# Fitting an antibody to the strands and loop of ApaG

The site on Protein ApaG from Bdellovibrio bacteriovorus poses a problem of mixed chemistry. Its strands place hydrophobic side chains beside charges of both signs, and an adjoining loop exposes polar backbone. A binder must cover the greasy patches while giving the polar groups partners in place of water.

Target sequence: MQKTSIPDFQITAKVVYVPSESRPDEGYHFFAYKITITNTGSTPAQLMSRHWVITDALGKKEEVRGPGVVGLQPKIQPGQTFEYDSACPLTTSTGSMVGRYFFVGESGESFSVEVPEFYLIAPLALH

Starting antibody Fv: VH: QVQLVQSGAEVKKPGASVKVSCKASGYTNTSPLSHWVRQAPGQGLEWMGYINTLTGTTKYNEKFKGKATMTSDTSASTAYMELSSLRSDDTAVYYCARPRAQETVFLYWGQGTTVTVSS VL: DIVMTQSPSTLSASVGDRVTITCKASQSIDIYLAWYQQKPGKAPKLLISDASSLQSGVPSRFSGSGSGTEFTLTISSLQPDDFATYFCQQYLVSPWTFGQGTKLEIK

In silico complex, binder last:
Amino acid sequence: MQKTSIPDFQITAKVVYVPSESRPDEGYHFFAYKITITNTGSTPAQLMSRHWVITDALGKKEEVRGPGVVGLQPKIQPGQTFEYDSACPLTTSTGSMVGRYFFVGESGESFSVEVPEFYLIAPLALH
Amino acid sequence: QVQLVQSGAEVKKPGASVKVSCKASGYTNTSPLSHWVRQAPGQGLEWMGYINTLTGTTKYNEKFKGKATMTSDTSASTAYMELSSLRSDDTAVYYCARPRAQETVFLYWGQGTTVTVSS
Amino acid sequence: DIVMTQSPSTLSASVGDRVTITCKASQSIDIYLAWYQQKPGKAPKLLISDASSLQSGVPSRFSGSGSGTEFTLTISSLQPDDFATYFCQQYLVSPWTFGQGTKLEIK
């Protein structure tokens, strides 16, 4: 029997460029993204806050911090998946996001889970 | 700069319904969550809920479930809130509000729509 | 729901005064508190987020402090433009809730 309850989470991001919300001739590129958070560990944990670093094509960085996600601080049970949708507008046709979610485990311990960098790429920028 | 422009004032009788609109223009770095906040005369502010304009997903303050219905038309950059079965205590100013993208606080506010319910 | 309680409900002050408005949360909201200013007939205007972070374009005489359950908004030297109603708001979890407001009046 394993004695440690080590939180383990799998986080993925799926990005879509939204042409109807974009104004590329005015330097406005609208990206929607879906975050999927799966508790692959053995104990529940509560998502408390988030941190994003957003980088545009010129290398300009913007940091965003906030509580929970979409007005929730979900408690994610072992084997459970939590999903939400959000957006990231950019003034360049490409950029990236990298982030971190901060959790509190069942015993009150704090930990964080990295969201690996994912890219925001408008279709025309690939040409 | 983002501007949120709401529909004009409404005077209604009890039992009627009203649909308030909020059009976003001057697109910049805004959250897809379009929030609604009410303020009864001489009272504080109450969060009513939001609609995610990307997905149509809503979250309501339980106090307003069954009273308010939030929808959006992404092609028109417009969010809507319909209030049903109006009562005199629904008389208030109704605001739409939006955060910056990725943020939670209400940076952008509409000018408000006064709804008056009287017999 | 997290109840936000402001004090005082009404505050009379003169131009040049230092004023302090307090906001108490019924449970810890960490730093996730905003302050808004509202003038009659107008929408609220964001002043401060994250308890102490001043919004761009807001005069430096406004400051915020606190964490957990107790928060303050301070105006260091009151100006004529500052007579308004002030609201605190928690944004840790939905439903987002506001304080009842503090009306700042000219003495």

All structures and binding effects here are predicted by computation, and none is measured. Binder residues are labelled VH or VL and numbered sequentially along each chain. Each trial mutates the parent, the best design so far.

## Trial 1: VH 100

VH arginine 100, which forms a salt bridge with target Glu62, changes to lysine. With this mutation, predicted affinity stays about where it was, and the parent is kept. The lysine only grazes Glu62, suggesting that the bridge adds little here.

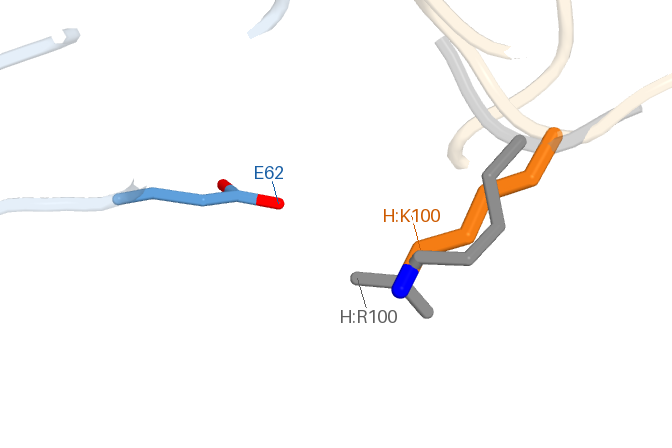
VH arginine 100 to lysine beside target Glu62, with the old side chain gray, the new one orange and the target blue. Each close-up shows one of several predicted models, with close polar atoms joined by dashes; only those that persist from model to model count as bonds in the text.

## Trial 2: VH 33 and 101, VL 92

The mutations are VH leucine 33 to phenylalanine, VH alanine 101 to histidine and VL leucine 92 to asparagine. The old residues touch target Val70, Pro89 and Gln73, respectively. The computed verdict is strongly stabilizing, and this variant becomes the parent.

VH Phe33 spans target Val70 and Ser86, VH His101 hydrogen-bonds to target Glu62 and touches Val64, and VL Asn92 hydrogen-bonds to target Gln73. Broader packing and better polar pairing may both help, but their shares cannot be separated.

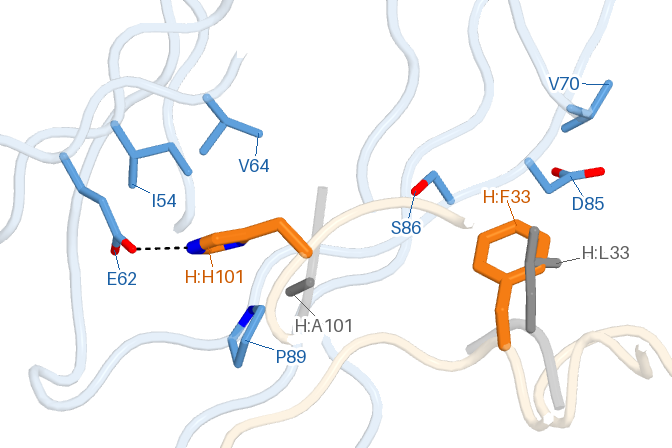
VH alanine 101 to histidine and leucine 33 to phenylalanine, with target Glu62, Val64, Val70 and Ser86.

## Trial 3: VH 33

VH phenylalanine 33, lying against target Val70 and Ser86, changes to tyrosine. If the binder acquires this hydroxyl, the complex is predicted to be less stable.

The tyrosine trades that packing for a hydrogen bond to the backbone of target Asp85, while VH Asn52 loses its own bond there. The hydroxyl probably competes with a partner already in place.

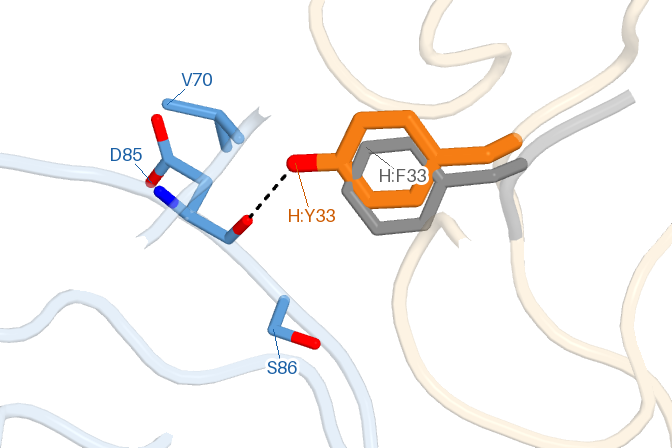
VH phenylalanine 33 to tyrosine, with target Val70, Asp85 and Ser86.

## Trial 4: VH 55, 102 and 103

In VH, threonine 55 changes to asparagine, glutamine 102 to tryptophan and glutamate 103 to leucine. The threonine touches target Asp85, and the glutamine target Arg50 and Val64. The glutamate pairs with Arg50 and hydrogen-bonds to the backbone of target Val70.

Checked in silico, this looks like a large downgrade. No reliable pose emerges, so crowding by tryptophan and loss of the charge pair are only possible explanations.

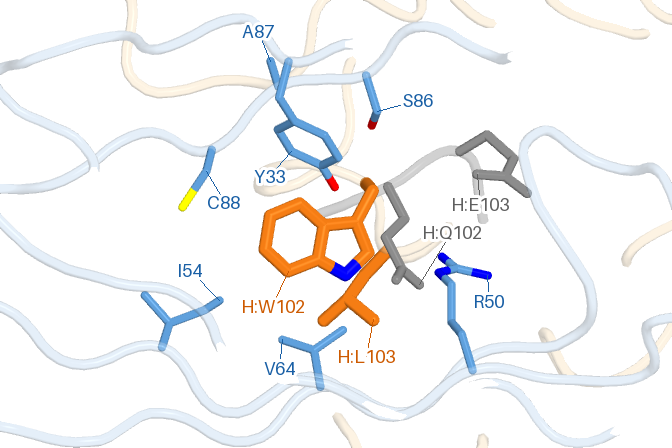
VH glutamine 102 to tryptophan and glutamate 103 to leucine, with target Tyr33, Arg50 and Val64.

## Trial 5: VH 33, 55 and 100

The VH mutations are phenylalanine 33 to histidine, threonine 55 to histidine and arginine 100 to serine. In the parent, the phenylalanine covers target Val70 and Ser86, the threonine meets Asp85, and the arginine pairs with Glu62.

Together these changes in the binding region strongly disfavor predicted binding. The pose is too uncertain to assign contacts, though a smaller, polar ring may suit Val70 poorly.

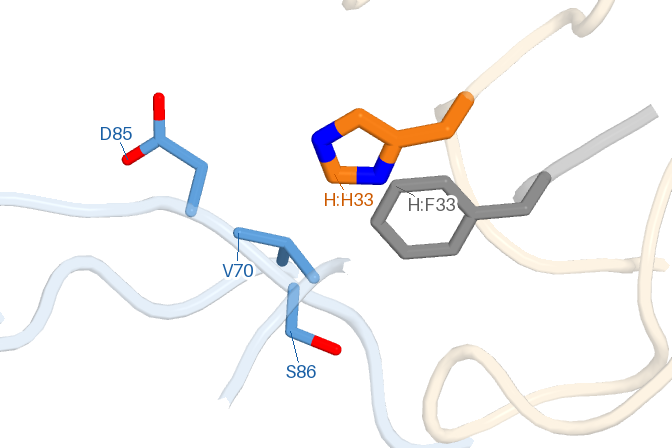
VH phenylalanine 33 to histidine, with target Val70, Asp85 and Ser86.

## Trial 6: VH 30

VH threonine 30, which only brushes target Phe30 and Pro89, changes to isoleucine. The variant's predicted affinity sinks below the parent's.

Isoleucine is equally peripheral, so its own contacts explain little. The cost may be indirect, since VH Phe33 leaves target Ser86 and VH Asn52 loses its bond to target Asp85.

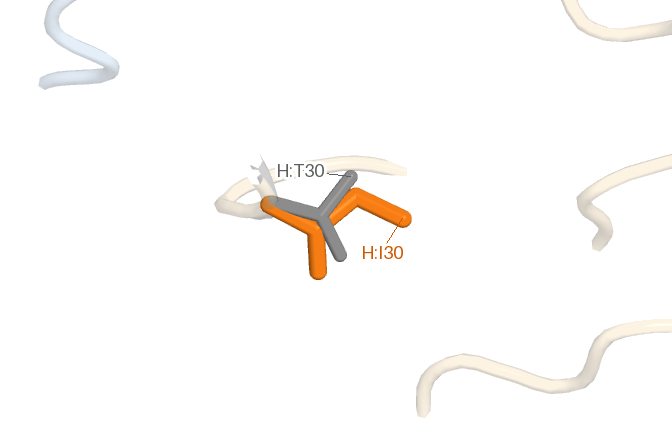
VH threonine 30 to isoleucine, with no target residue near enough to draw.

## Trial 7: VH 29 and 103, VL 92

This trial takes VH asparagine 29 to serine, VH glutamate 103 to serine and VL asparagine 92 to isoleucine. On the target, the first touches Tyr28 and Pro89, the second holds Arg50 and Val70, and the third bonds to Gln73. With these mutations, predicted affinity falls.

VH Ser29 bonds through its backbone to target Tyr28, and VL Ile92 rests against target Pro67 and Gln73, but VH Ser103 scarcely reaches target Arg50. The lost polar pairings plausibly outweigh the gains.

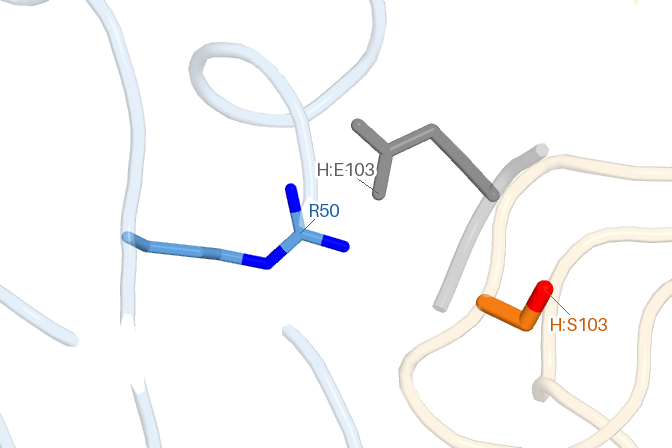
VH glutamate 103 to serine near target Arg50, with the old binder overlaid on the new pose.

## Trial 8: VH 28 and 101

VH threonine 28 changes to leucine and VH histidine 101 to tyrosine. The threonine grazes target Tyr28, while the histidine engages target Glu62 and Val64. The computed verdict is roughly neutral, and the parent stays.

VH Leu28 meets target Glu21, and VH Tyr101 covers target Ile54, Val64 and Pro89. This packing may offset the loss of the bonds from VH 100 and 101 to Glu62.

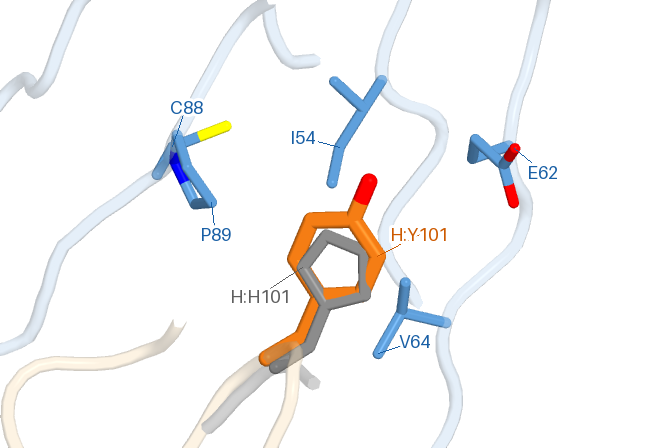
VH histidine 101 to tyrosine, with target Ile54, Glu62, Val64 and Pro89.

## Trial 9: VH 50, 100 and 103

In VH, tyrosine 50 changes to isoleucine, arginine 100 to tyrosine and glutamate 103 to isoleucine. The first skims target Val70, and the others form salt bridges with target Glu62 and Arg50, respectively.

Assuming the binder takes all three, the complex is expected to be far less stable. No dependable pose is found, but removing both charge pairs could contribute.

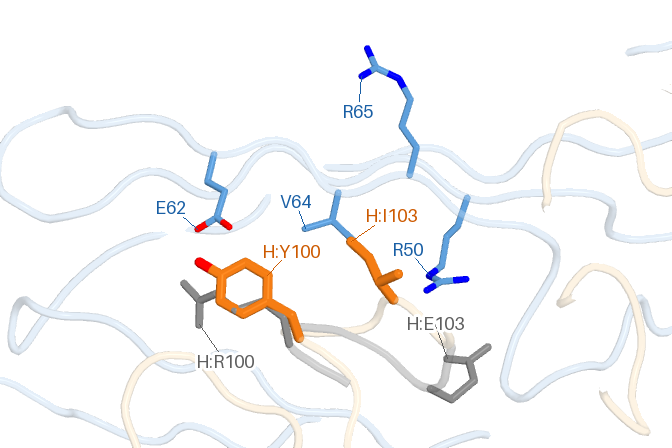
VH glutamate 103 to isoleucine and arginine 100 to tyrosine near target Arg50 and Glu62, with the old binder overlaid on the new pose.

## Trial 10: VH 29 and 100, VL 93

The mutations are VH asparagine 29 to phenylalanine, VH arginine 100 to lysine and VL valine 93 to isoleucine. On the target, the asparagine touches Tyr28 and Pro89, the arginine pairs with Glu62, and the valine brushes Gly71 and Gln73. In silico, the combination looks like a downgrade.

The phenylalanine adds target Thr91, the lysine keeps the bridge, and the isoleucine meets Gln73. The penalty may lie elsewhere, as VH Asn52 again releases target Asp85 and VH Phe33 leaves target Ser86.

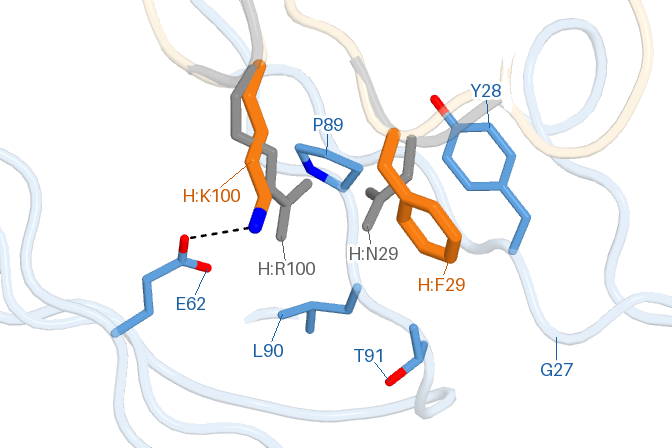
VH asparagine 29 to phenylalanine and arginine 100 to lysine, with target Tyr28, Glu62, Pro89 and Thr91.

## Trial 11: VH 101, VL 96

VH histidine 101, which contacts target Glu62 and Val64, returns to alanine, and VL tryptophan 96, against target Gly71, changes to tyrosine. The pair slightly favors predicted binding and is carried forward.

VH Ala101 touches target Pro89, and VL Tyr96 still covers Gly71. VH Arg100 loses its salt bridge, but VH Tyr50 regains a hydrogen bond to the backbone of target Val70. Smaller side chains may let their neighbours settle, though neither mutation is tested alone.

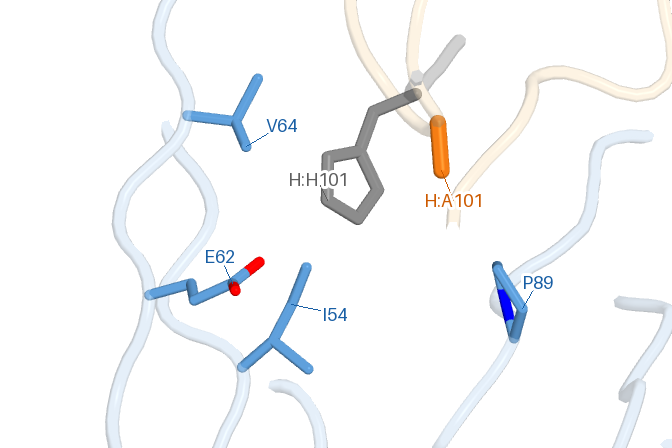
VH histidine 101 to alanine, with target Ile54, Glu62, Val64 and Pro89.

## Trial 12: VL 94

VL serine 94, whose backbone and hydroxyl both bond to the backbone of target Gly71, changes to valine. The variant's predicted affinity edges above the parent's, making it the new parent.

Valine keeps the backbone bond and the packing against Gly71. The hydroxyl seems dispensable, perhaps because its bond hardly repays the cost of shedding water.

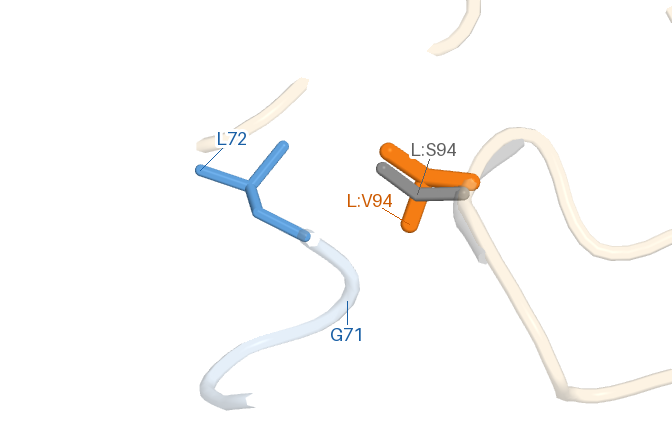
VL serine 94 to valine, with target Gly71 and Leu72.

## Trial 13: VH 27 and 102

VH tyrosine 27 changes to tryptophan and VH glutamine 102 to arginine. The tyrosine touches target Tyr28. The glutamine touches target Val64, bonds to the Ala87 backbone and offers its own backbone to Arg50. With both mutations, modelled affinity falls.

Tryptophan adds target Arg23, and arginine reaches target Ile54, Cys88 and Glu62 but gives up Ala87. VH Asn52 and Thr104 also lose their hydrogen bonds, suggesting that the new Glu62 salt bridge comes at the expense of the surrounding fit.

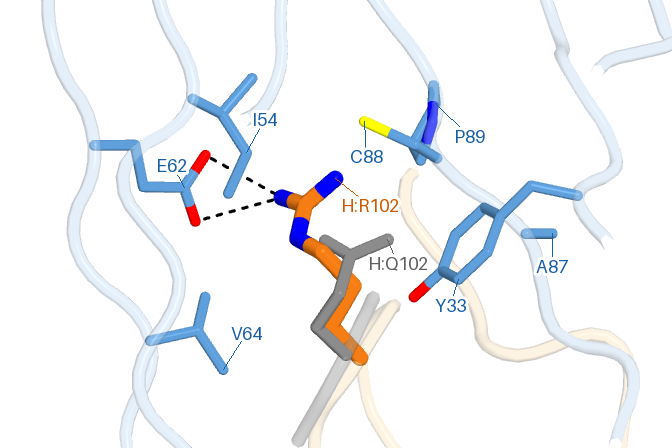
VH glutamine 102 to arginine, with target Ile54, Glu62, Val64, Ala87 and Cys88.

## Trial 14: VH 52 and 104, VL 94

The mutations are VH asparagine 52 to serine, VH threonine 104 to asparagine and VL valine 94 to leucine. The old residues hydrogen-bond to target Asp85, Arg50 and Gly71, respectively. The predicted verdict is slightly destabilizing.

The bonds to Arg50 and Gly71 survive, but VH Ser52 makes no lasting contact. It is probably too short to reach Asp85, which may explain part of the decline.

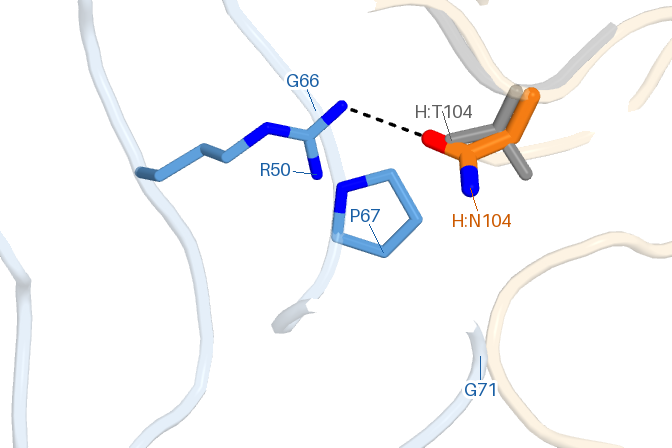
VH threonine 104 to asparagine, with target Arg50, Gly66, Pro67 and Gly71.

## Trial 15: VL 32 and 93

VL tyrosine 32, over target Gly66 and Pro67, changes to phenylalanine, and VL valine 93, against target Gln73, to isoleucine. Given both, the complex is expected to be about as stable as before, and the parent stays. The contacts are unchanged, suggesting that the ring at VL 32 matters more than its hydroxyl.

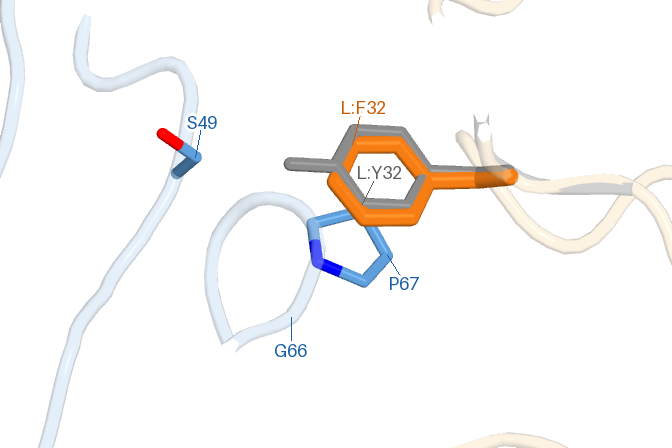
VL tyrosine 32 to phenylalanine, with target Ser49, Gly66 and Pro67.

## What this target wants

The best design comes from trial 12 and is predicted to bind far better than the start. It differs by VH Phe33 and VL Asn92, Val94 and Tyr96.

Final sequence: VH: QVQLVQSGAEVKKPGASVKVSCKASGYTNTSPFSHWVRQAPGQGLEWMGYINTLTGTTKYNEKFKGKATMTSDTSASTAYMELSSLRSDDTAVYYCARPRAQETVFLYWGQGTTVTVSS VL: DIVMTQSPSTLSASVGDRVTITCKASQSIDIYLAWYQQKPGKAPKLLISDASSLQSGVPSRFSGSGSGTEFTLTISSLQPDDFATYFCQQYNVVPYTFGQGTKLEIK

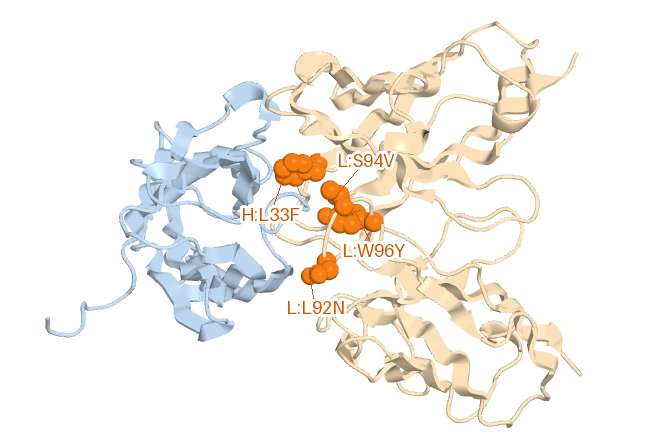
The final complex, with the target pale blue, the binder pale orange and side chains that differ from the start as orange spheres.

Around the target's loop, the predictions favor aromatic cover: VH Phe33 and Tyr50 on Val70, rings at VL 32 and 91 on Pro67, and VL Tyr96 on Gly71. Beside these, they favor a compact hydrophobic residue at VL 94 whose backbone bonds to target Gly71, and probably an amide at VL 92 for target Gln73.

Along the strands, they favor neutral hydrogen bonders: VH Asn52 and Gln102 for the backbones of target Asp85 and Ala87, and VH Thr104 for target Arg50. Alanine suffices at VH 101, and pairing with target Glu62 appears optional.

The predictions argue against tyrosine at VH 33, isoleucine at VH 30 and changes that dislodge VH Asn52. Enlarging VH Gln102 or replacing VH Glu103 also looks risky, although both are tested only in combinations and Glu103 is not among the final design's main contacts.